The target was a ChrR-like cupin domain-containing protein from Rhodobacterales.

Target sequence: MKKPLAITLLLMAGAAIAETTDIQLLSTDDLDWTQTSEGVAFAALKGDRFAEPYQAMVRLPAGTVSPPHVKTANMYGVLLQGEMIHYAINEDPETVRKIGPGSFYAIAGGLAHTSACVSETPCLAYLYQDGAFDFNLISN

Starting nanobody, numbered sequentially along the chain: EVQLVESGGGLVQAGGSLRLSCVASGITVRERYLAWYRQPPGNERDWVATIVPGLILYADSVKGRFTVSRDNAKNTLYLQMNSLEPEDTATYYCWDMETDIWGQGTLVTVSS

In silico complex, binder last:
Amino acid sequence: MKKPLAITLLLMAGAAIAETTDIQLLSTDDLDWTQTSEGVAFAALKGDRFAEPYQAMVRLPAGTVSPPHVKTANMYGVLLQGEMIHYAINEDPETVRKIGPGSFYAIAGGLAHTSACVSETPCLAYLYQDGAFDFNLISN
Amino acid sequence: EVQLVESGGGLVQAGGSLRLSCVASGITVRERYLAWYRQPPGNERDWVATIVPGLILYADSVKGRFTVSRDNAKNTLYLQMNSLEPEDTATYYCWDMETDIWGQGTLVTVSS
Repeated sequence: MKKPLAITLLLMAGAAIAETTDIQLLSTDDLDWTQTSEGVAFAALKGDRFAEPYQAMVRLPAGTVSPPHVKTANMYGVLLQGEMIHYAINEDPETVRKIGPGSFYAIAGGLAHTSACVSETPCLAYLYQDGAFDFNLISN
Repeated sequence: EVQLVESGGGLVQAGGSLRLSCVASGITVRERYLAWYRQPPGNERDWVATIVPGLILYADSVKGRFTVSRDNAKNTLYLQMNSLEPEDTATYYCWDMETDIWGQGTLVTVSS
């Protein structure tokens, strides 16, 4: 009796066709908010903020003040609601201007700073960082 | 267990003054990130003032009339309220930012 011929079937693993559109639309109701222990909430727009460059919406309760801290990546923001201050820990806080809706701000990676929501309403901003999020407190 | 207990509220005529106290336990008020909020009847909770090391921030509606201070020996946060207006009528709360713990509040009523 002759041995059966083994036919090796080469399965073509077809890559799933990229289905992403070039347009992404997220309404306010589509935002998925994650609360942090500091009272700041994040809603992801693009990227995983713990692993890579990312974009998010951030929401701070009125009167929230970050402790002095450093982030590794550069941070760029556009304020959408409320009023904020941002200052380096070696600046005089009495000289710091409030910024309001439509304002752009940039905070260099490695700069020790404090941020505060100083309006009676919550602050809302679009945020971009060119690296992963971290939050490194400054000890005395 | 962290607790915040507000006191010193009451009825006062417009133009009057009150001092509120927030006694803390389970934390120290020294160099703590603490705030005062208020909730007018039938309305949402509004920010009043925040105290952090080296900085005190006030809502525009109270700036110049209200003063926040700490007494580290009594472990107490104060809110001195001067030139009170009927619009200042609210339940006043203190808040610990690190733990997200609120006190139970003290009612302030400002009559005209």

Every structure and binding effect described here was computed rather than measured.

## Mutant 1: Y33D, L55I, M97A

The combination of Y33D, L55I and M97A was predicted to bind far worse than the starting nanobody, which remained the current lead. Tyr33 in CDR1 had rested against target Val65 and Pro67, and Leu55 in CDR2 against target Tyr87 and Pro93. Met97 in CDR3 had only grazed target Gly63, Thr64 and Val65.

The mutant could not be placed reliably on the target. A charged aspartate probably suited the nonpolar valine and proline poorly, but its effect could not be separated from the others.

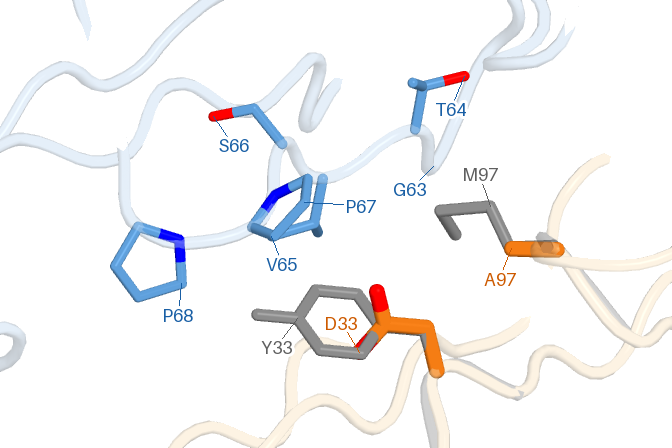
Y33D and M97A are overlaid on the starting pose beside target Gly63 to Pro68, with old side chains gray, new ones orange and target residues blue. The close-ups each come from a single predicted structure, whose polar contacts are dashed; a bond that most other predictions lack is treated as absent in the text.

## Mutant 2: I56R, M97Q, D100N

With I56R, M97Q and D100N, the nanobody was predicted to bind better, and it became the current lead. Where methionine had made only glancing contact, Gln97 settled against target Thr64 and hydrogen-bonded to the backbone of target Val65. Binder positions 56 in CDR2 and 100 in CDR3 had no persistent contact before or after.

Glutamine has roughly the reach of methionine but ends in an amide, which can pair with exposed backbone. That made M97Q the likeliest contributor, although it was never tested alone.

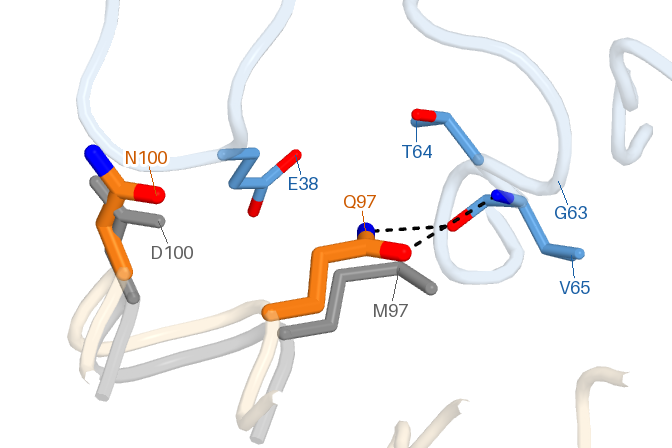
M97Q and D100N are shown with target Glu38, Gly63, Thr64 and Val65.

## Mutant 3: T99N

T99N left predicted binding about the same, so the current lead was kept. Neither threonine nor asparagine at this CDR3 position engaged the target steadily, consistent with the exchange making little difference.

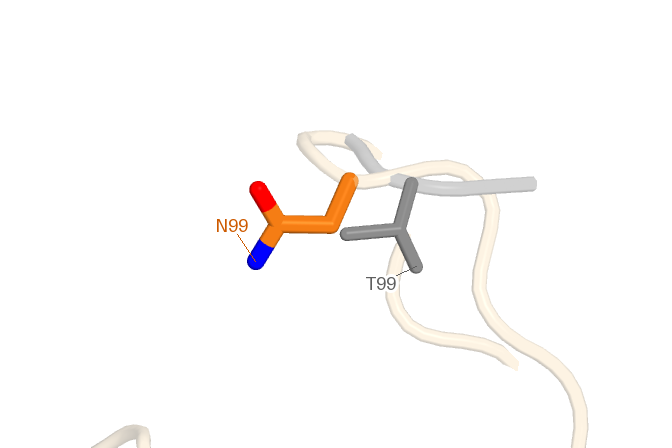
T99N is shown with no target residue near enough to draw.

## Mutant 4: T28S, E98Q, T99N

The mutant carrying T28S, E98Q and T99N was predicted to bind better, and all three substitutions were carried forward. Glu98 in CDR3 had brushed target Ser37, whereas Gln98 made no lasting contact. Binder positions 28 in CDR1 and 99 stayed unengaged. In the framework, Trp47 gained a backbone-to-backbone hydrogen bond with target Glu120, while the backbone of binder Ser61 lost its bond to that residue.

T99N alone had been neutral, which pointed toward the other substitutions or the combination. Their own contacts did not explain the gain.

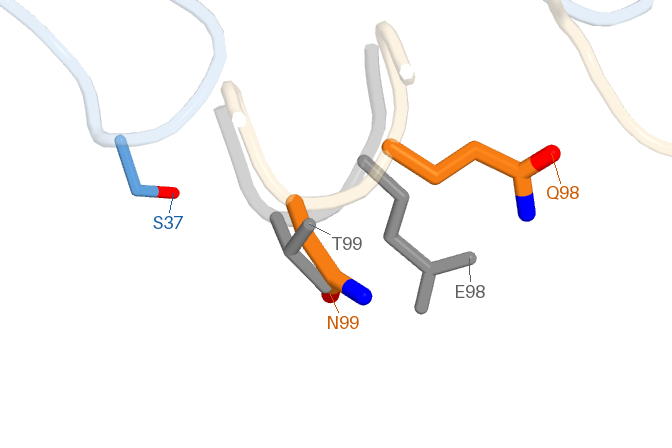
E98Q and T99N are shown with target Ser37.

## Mutant 5: Y33L, T50K, V52P

Introducing Y33L, T50K and V52P made predicted binding far worse, and the mutant was set aside. In the current lead, Tyr33 covered target Val65 and Pro67. Within CDR2, Thr50 hydrogen-bonded to the backbone of target Gly63, and Val52 leaned on target Val65.

No dependable binding arrangement emerged for the mutant. Lysine may have been too long for a site so near the target backbone, and proline may have distorted CDR2.

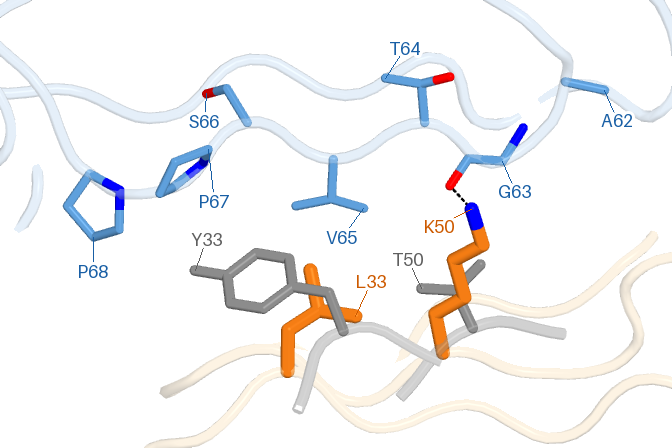
Y33L and T50K appear beside target Ala62 to Pro68.

## Mutant 6: Y33F, V52N, A59R

Y33F, V52N and A59R gave a nanobody predicted to bind far worse, and none was retained. The original residues had touched target Val65 and Pro67 (Tyr33), Val65 (Val52) and Glu120 (Ala59, in CDR2). The new complex was too uncertain for contacts to be assigned.

Arginine near a target glutamate might look attractive, but opposite charges help only if the side chain fits. Crowding at position 59 was one possible cause, and a polar asparagine against target Val65 was another.

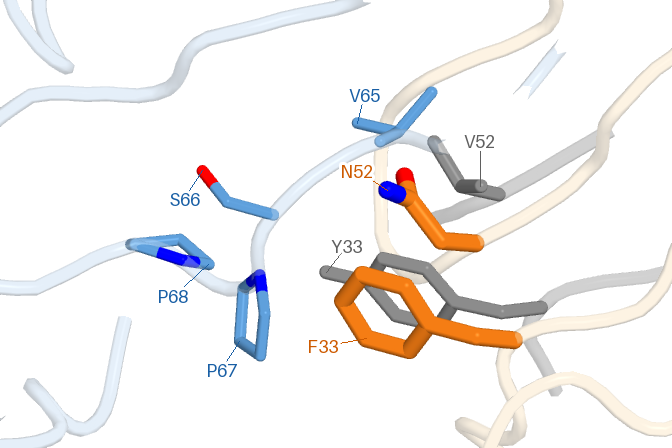
Y33F and V52N are shown with target Val65 to Pro68.

## Mutant 7: V52A

The single substitution V52A was predicted to improve binding and was added to the current lead. Ala52 gave up the contact that valine had made with target Val65, and binder Leu55 now lay against that residue instead.

Trimming the side chain plausibly let CDR2 settle more comfortably around target Val65. A residue that touches the target can still be worth shrinking when a neighbor can take over its role.

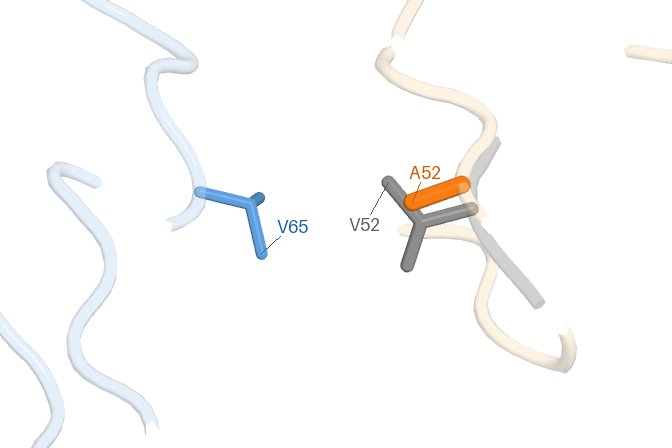
V52A is shown beside target Val65.

## Mutant 8: Y33F, L55F, A59V

Predicted binding was far worse with Y33F, L55F and A59V, so the current lead stood. Locally, little seemed amiss. Phe33 still met target Val65 and Pro67, Phe55 added target Tyr87 to its contacts with Val65 and Pro93, and Val59 still touched target Glu120.

The losses lay in the framework. Binder Tyr37 no longer nestled against target Ala62, and binder Trp47 lost both its close fit and its backbone hydrogen bond with target Glu120. The bulkier CDR2 residues may have shifted the nanobody, which illustrates why contacts away from a substitution also need checking.

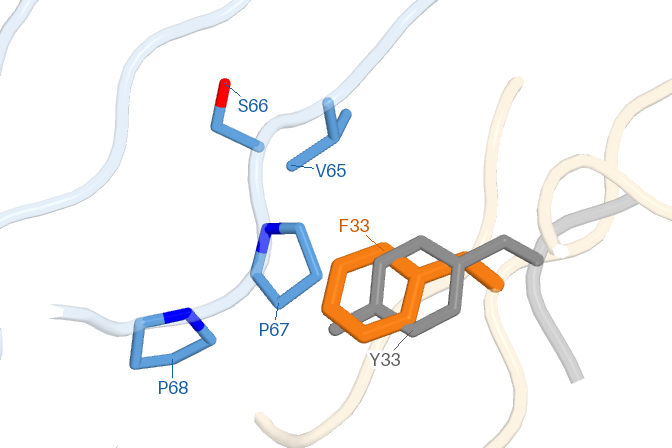
Y33F appears with target Val65, Ser66, Pro67 and Pro68.

## Mutant 9: T50Y, W95E, Q98Y

The T50Y, W95E and Q98Y mutant was predicted to bind far worse and was dropped. Thr50 had bonded to the backbone of target Gly63, Trp95 in CDR3 had lain against target Pro61, and Gln98 had by now come lightly against target Ser37 and Glu38.

The mutant had no well-defined position on the target. Aromatic rings pair well with proline, so glutamate was probably a poor replacement for Trp95, while tyrosine may have overfilled position 50.

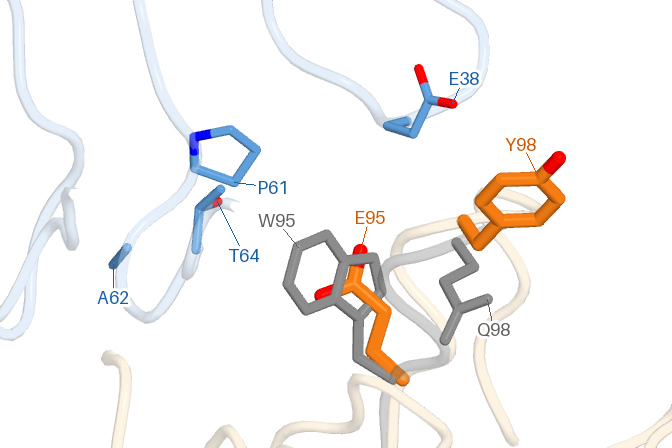
Q98Y and W95E are overlaid on the current lead's pose near target Glu38, Pro61, Ala62 and Thr64.

## Mutant 10: Y33F, T50S, Q97K

Together, Y33F, T50S and Q97K were predicted to make binding far worse, leaving the current lead unchanged. All three sites had engaged one target segment: Tyr33 at Val65 and Pro67, Thr50 at Gly63, and Gln97 at Thr64 and Val65. No trustworthy complex was obtained for the mutant.

The first two substitutions were chemically conservative, whereas lysine replaced a neutral, backbone-binding amide with a charge. Q97K was therefore a reasonable but unproven suspect.

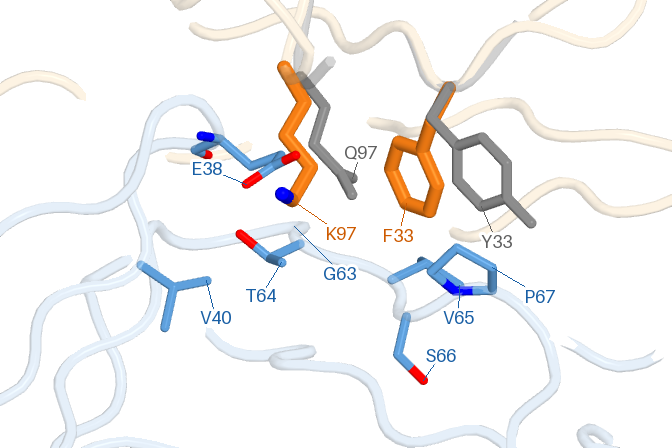
Y33F and Q97K are superimposed on the current lead's pose with target Glu38, Val40 and Gly63 to Pro67.

## Mutant 11: N100S

The N100S mutant was predicted to bind about as well as the current lead and was not adopted. Asn100 had skimmed target Gln35, Ser37, Glu38 and Gly39, while the shorter serine made no consistent contact. These peripheral touches apparently contributed little.

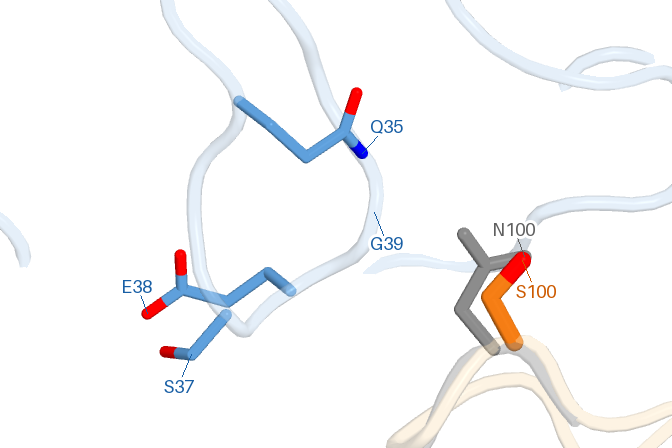
N100S is shown with target Gln35, Ser37, Glu38 and Gly39.

## Mutant 12: T50V, L57S, N100G

Combining T50V, L57S and N100G led to far worse predicted binding, and the current lead was retained. Thr50 had bonded to target Gly63, Leu57 in CDR2 had loosely met target Val65, Ile85, Ala116 and Val118, and Asn100 had made only peripheral contact.

The mutant's placement was unresolved. Valine resembles threonine in shape but lacks its hydroxyl, so a lost hydrogen bond was a plausible cause. Serine also removed nonpolar surface, and glycine may have loosened CDR3.

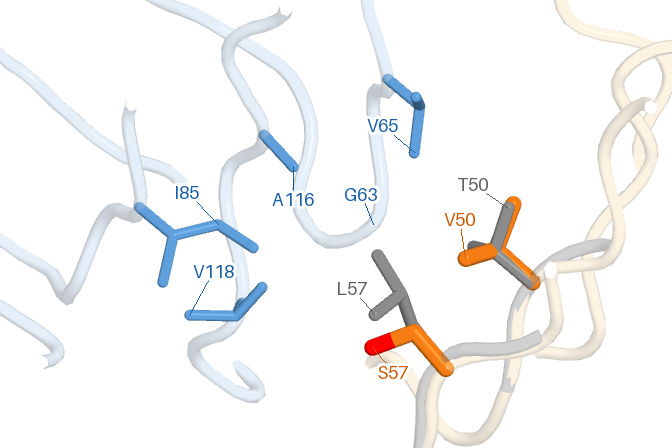
L57S and T50V are overlaid on the current lead's pose with target Gly63, Val65, Ile85, Ala116 and Val118.

## Mutant 13: Y33L, L55Y, L57Q

A nanobody bearing Y33L, L55Y and L57Q was predicted to bind far worse and went no further. The replaced residues had faced mostly nonpolar target surface: Tyr33 at Val65 and Pro67, Leu55 at Val65 and Pro93, and Leu57 loosely around Ile85 and Val118.

New contacts could not be read with confidence. A larger tyrosine and a polar glutamine may have matched this surface less well than the two leucines.

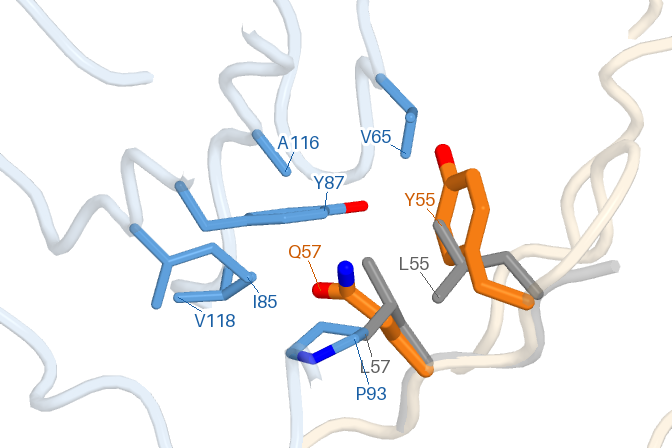
L55Y and L57Q are placed on the current lead's pose near target Val65, Ile85, Tyr87, Pro93, Ala116 and Val118.

## Mutant 14: T50Q, A59K, Q97E

With T50Q, A59K and Q97E, binding was predicted to be far worse, and the substitutions were discarded. Thr50 and Gln97 had bonded to the target backbone at Gly63 and Val65, and Ala59 had sat against target Glu120.

No credible bound model resulted. Glutamate, unlike glutamine, normally cannot donate a side-chain hydrogen bond, and the longer residues at positions 50 and 59 may have lacked room. Any of these could have contributed.

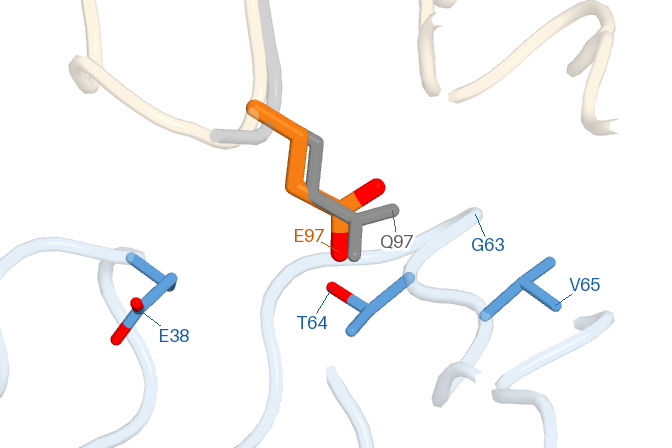
Q97E is overlaid on the current lead's pose beside target Glu38, Gly63, Thr64 and Val65.

## Mutant 15: Y33P

On its own, Y33P gave a mutant predicted to bind worse, and it was not kept. Pro33 lost contact with target Pro67 and only grazed target Val65. Binder Ala52 and Leu57 closed in on target Val65 and Val118, respectively, and binder Asp46 no longer sat near the like-charged target Glu120. However, binder Trp47 lost its backbone bond to that glutamate.

This isolated change showed that position 33 mattered to the prediction, probably through its reach to target Pro67, although proline may also have altered the backbone.

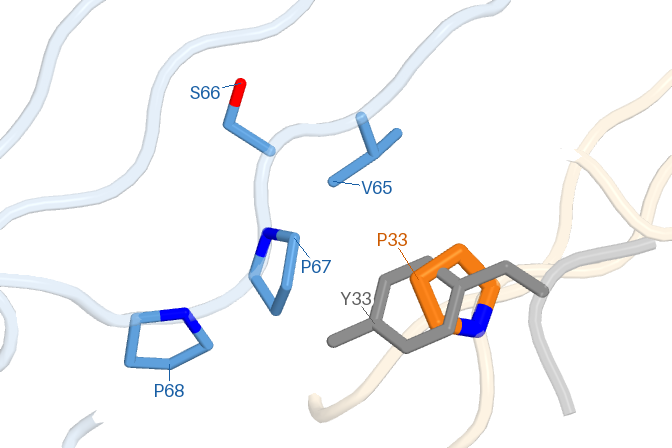
Y33P is shown with target Val65 to Pro68.

## Mutant 16: Y33L, T50S, L55I

Y33L, T50S and L55I left predicted binding essentially unchanged, and the current lead stayed. Leu33 kept the contact with target Pro67, though not Val65, and Ser50 preserved the hydrogen bond to target Gly63. Ile55 only lightly met target Val65, Tyr87 and Thr114, while binder Leu57 settled against target Ile85.

The essential chemistry seemed to survive: a nonpolar group at position 33 and a small hydroxyl at 50. Each substitution had earlier appeared in a mutant predicted to bind far worse, so a poor combination need not condemn all its members.

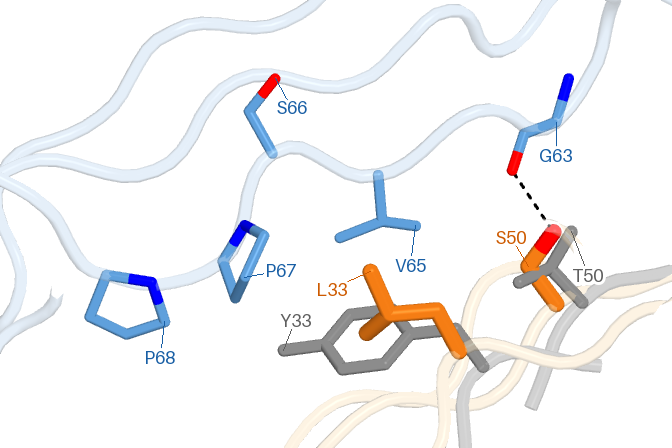
Y33L and T50S appear with target Gly63 and Val65 to Pro68.

## Mutant 17: Y33P, T50Y, L57W

The mutant with Y33P, T50Y and L57W was predicted to bind far worse and was rejected. Tyr33 had covered target Val65 and Pro67, Thr50 had bonded to target Gly63, and Leu57 had brushed the patch around target Ile85.

The mutant's orientation remained uncertain. Y33P alone had been less damaging, suggesting that one or both large aromatic residues added a penalty, perhaps through crowding.

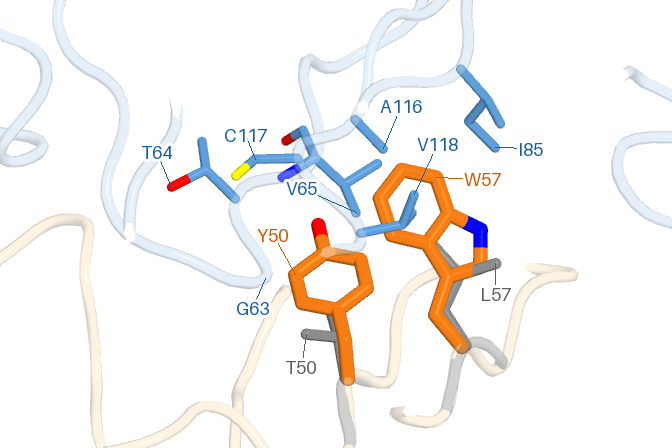
L57W and T50Y are superimposed on the current lead's pose with target Gly63 to Val65, Ile85 and Ala116 to Val118.

## The final design

Mutant 7 was the best design overall and was predicted to bind far better than the starting nanobody, with a confidently modelled interface. It carried T28S, V52A, I56R, M97Q, E98Q, T99N and D100N.

Final sequence: EVQLVESGGGLVQAGGSLRLSCVASGISVRERYLAWYRQPPGNERDWVATIAPGLRLYADSVKGRFTVSRDNAKNTLYLQMNSLEPEDTATYYCWDQQNNIWGQGTLVTVSS

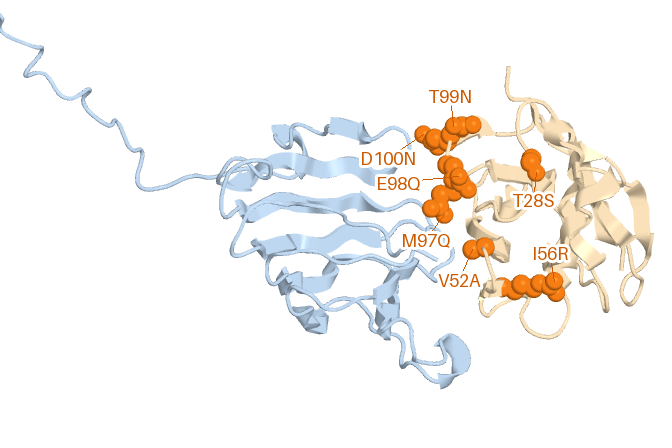
The whole final complex is shown with the target pale blue, the binder pale orange and side chains that differ from the start as orange spheres.

## What the predictions favored

The predictions favored a binder that met target Pro61 to Pro67 with hydrogen bonds to the backbone and nonpolar cover for the side chains. On the binder, this meant a small hydroxyl residue at position 50 and glutamine at 97, alongside Tyr37 and Trp95. Tyrosine at 33 covered target Val65 and Pro67, with leucine tolerated in one combination. Alanine was preferred to valine at 52, with Leu55 spanning target Val65 and Pro93.

The framework carried much of the remaining interface, although these positions were never varied. Binder Trp47 and Ser61 hydrogen-bonded to target Glu120, and binder Asp60 formed a salt bridge with target Lys98.

The clearest substitution to avoid was proline at binder position 33. On the weaker evidence of combined substitutions, the predictions also disfavored charges at 33, 95 or 97, bulky or hydroxyl-free residues at 50, aromatic rings at 55, polar or very large residues at 57, and enlargement of Ala59, even when the new charge complemented the target.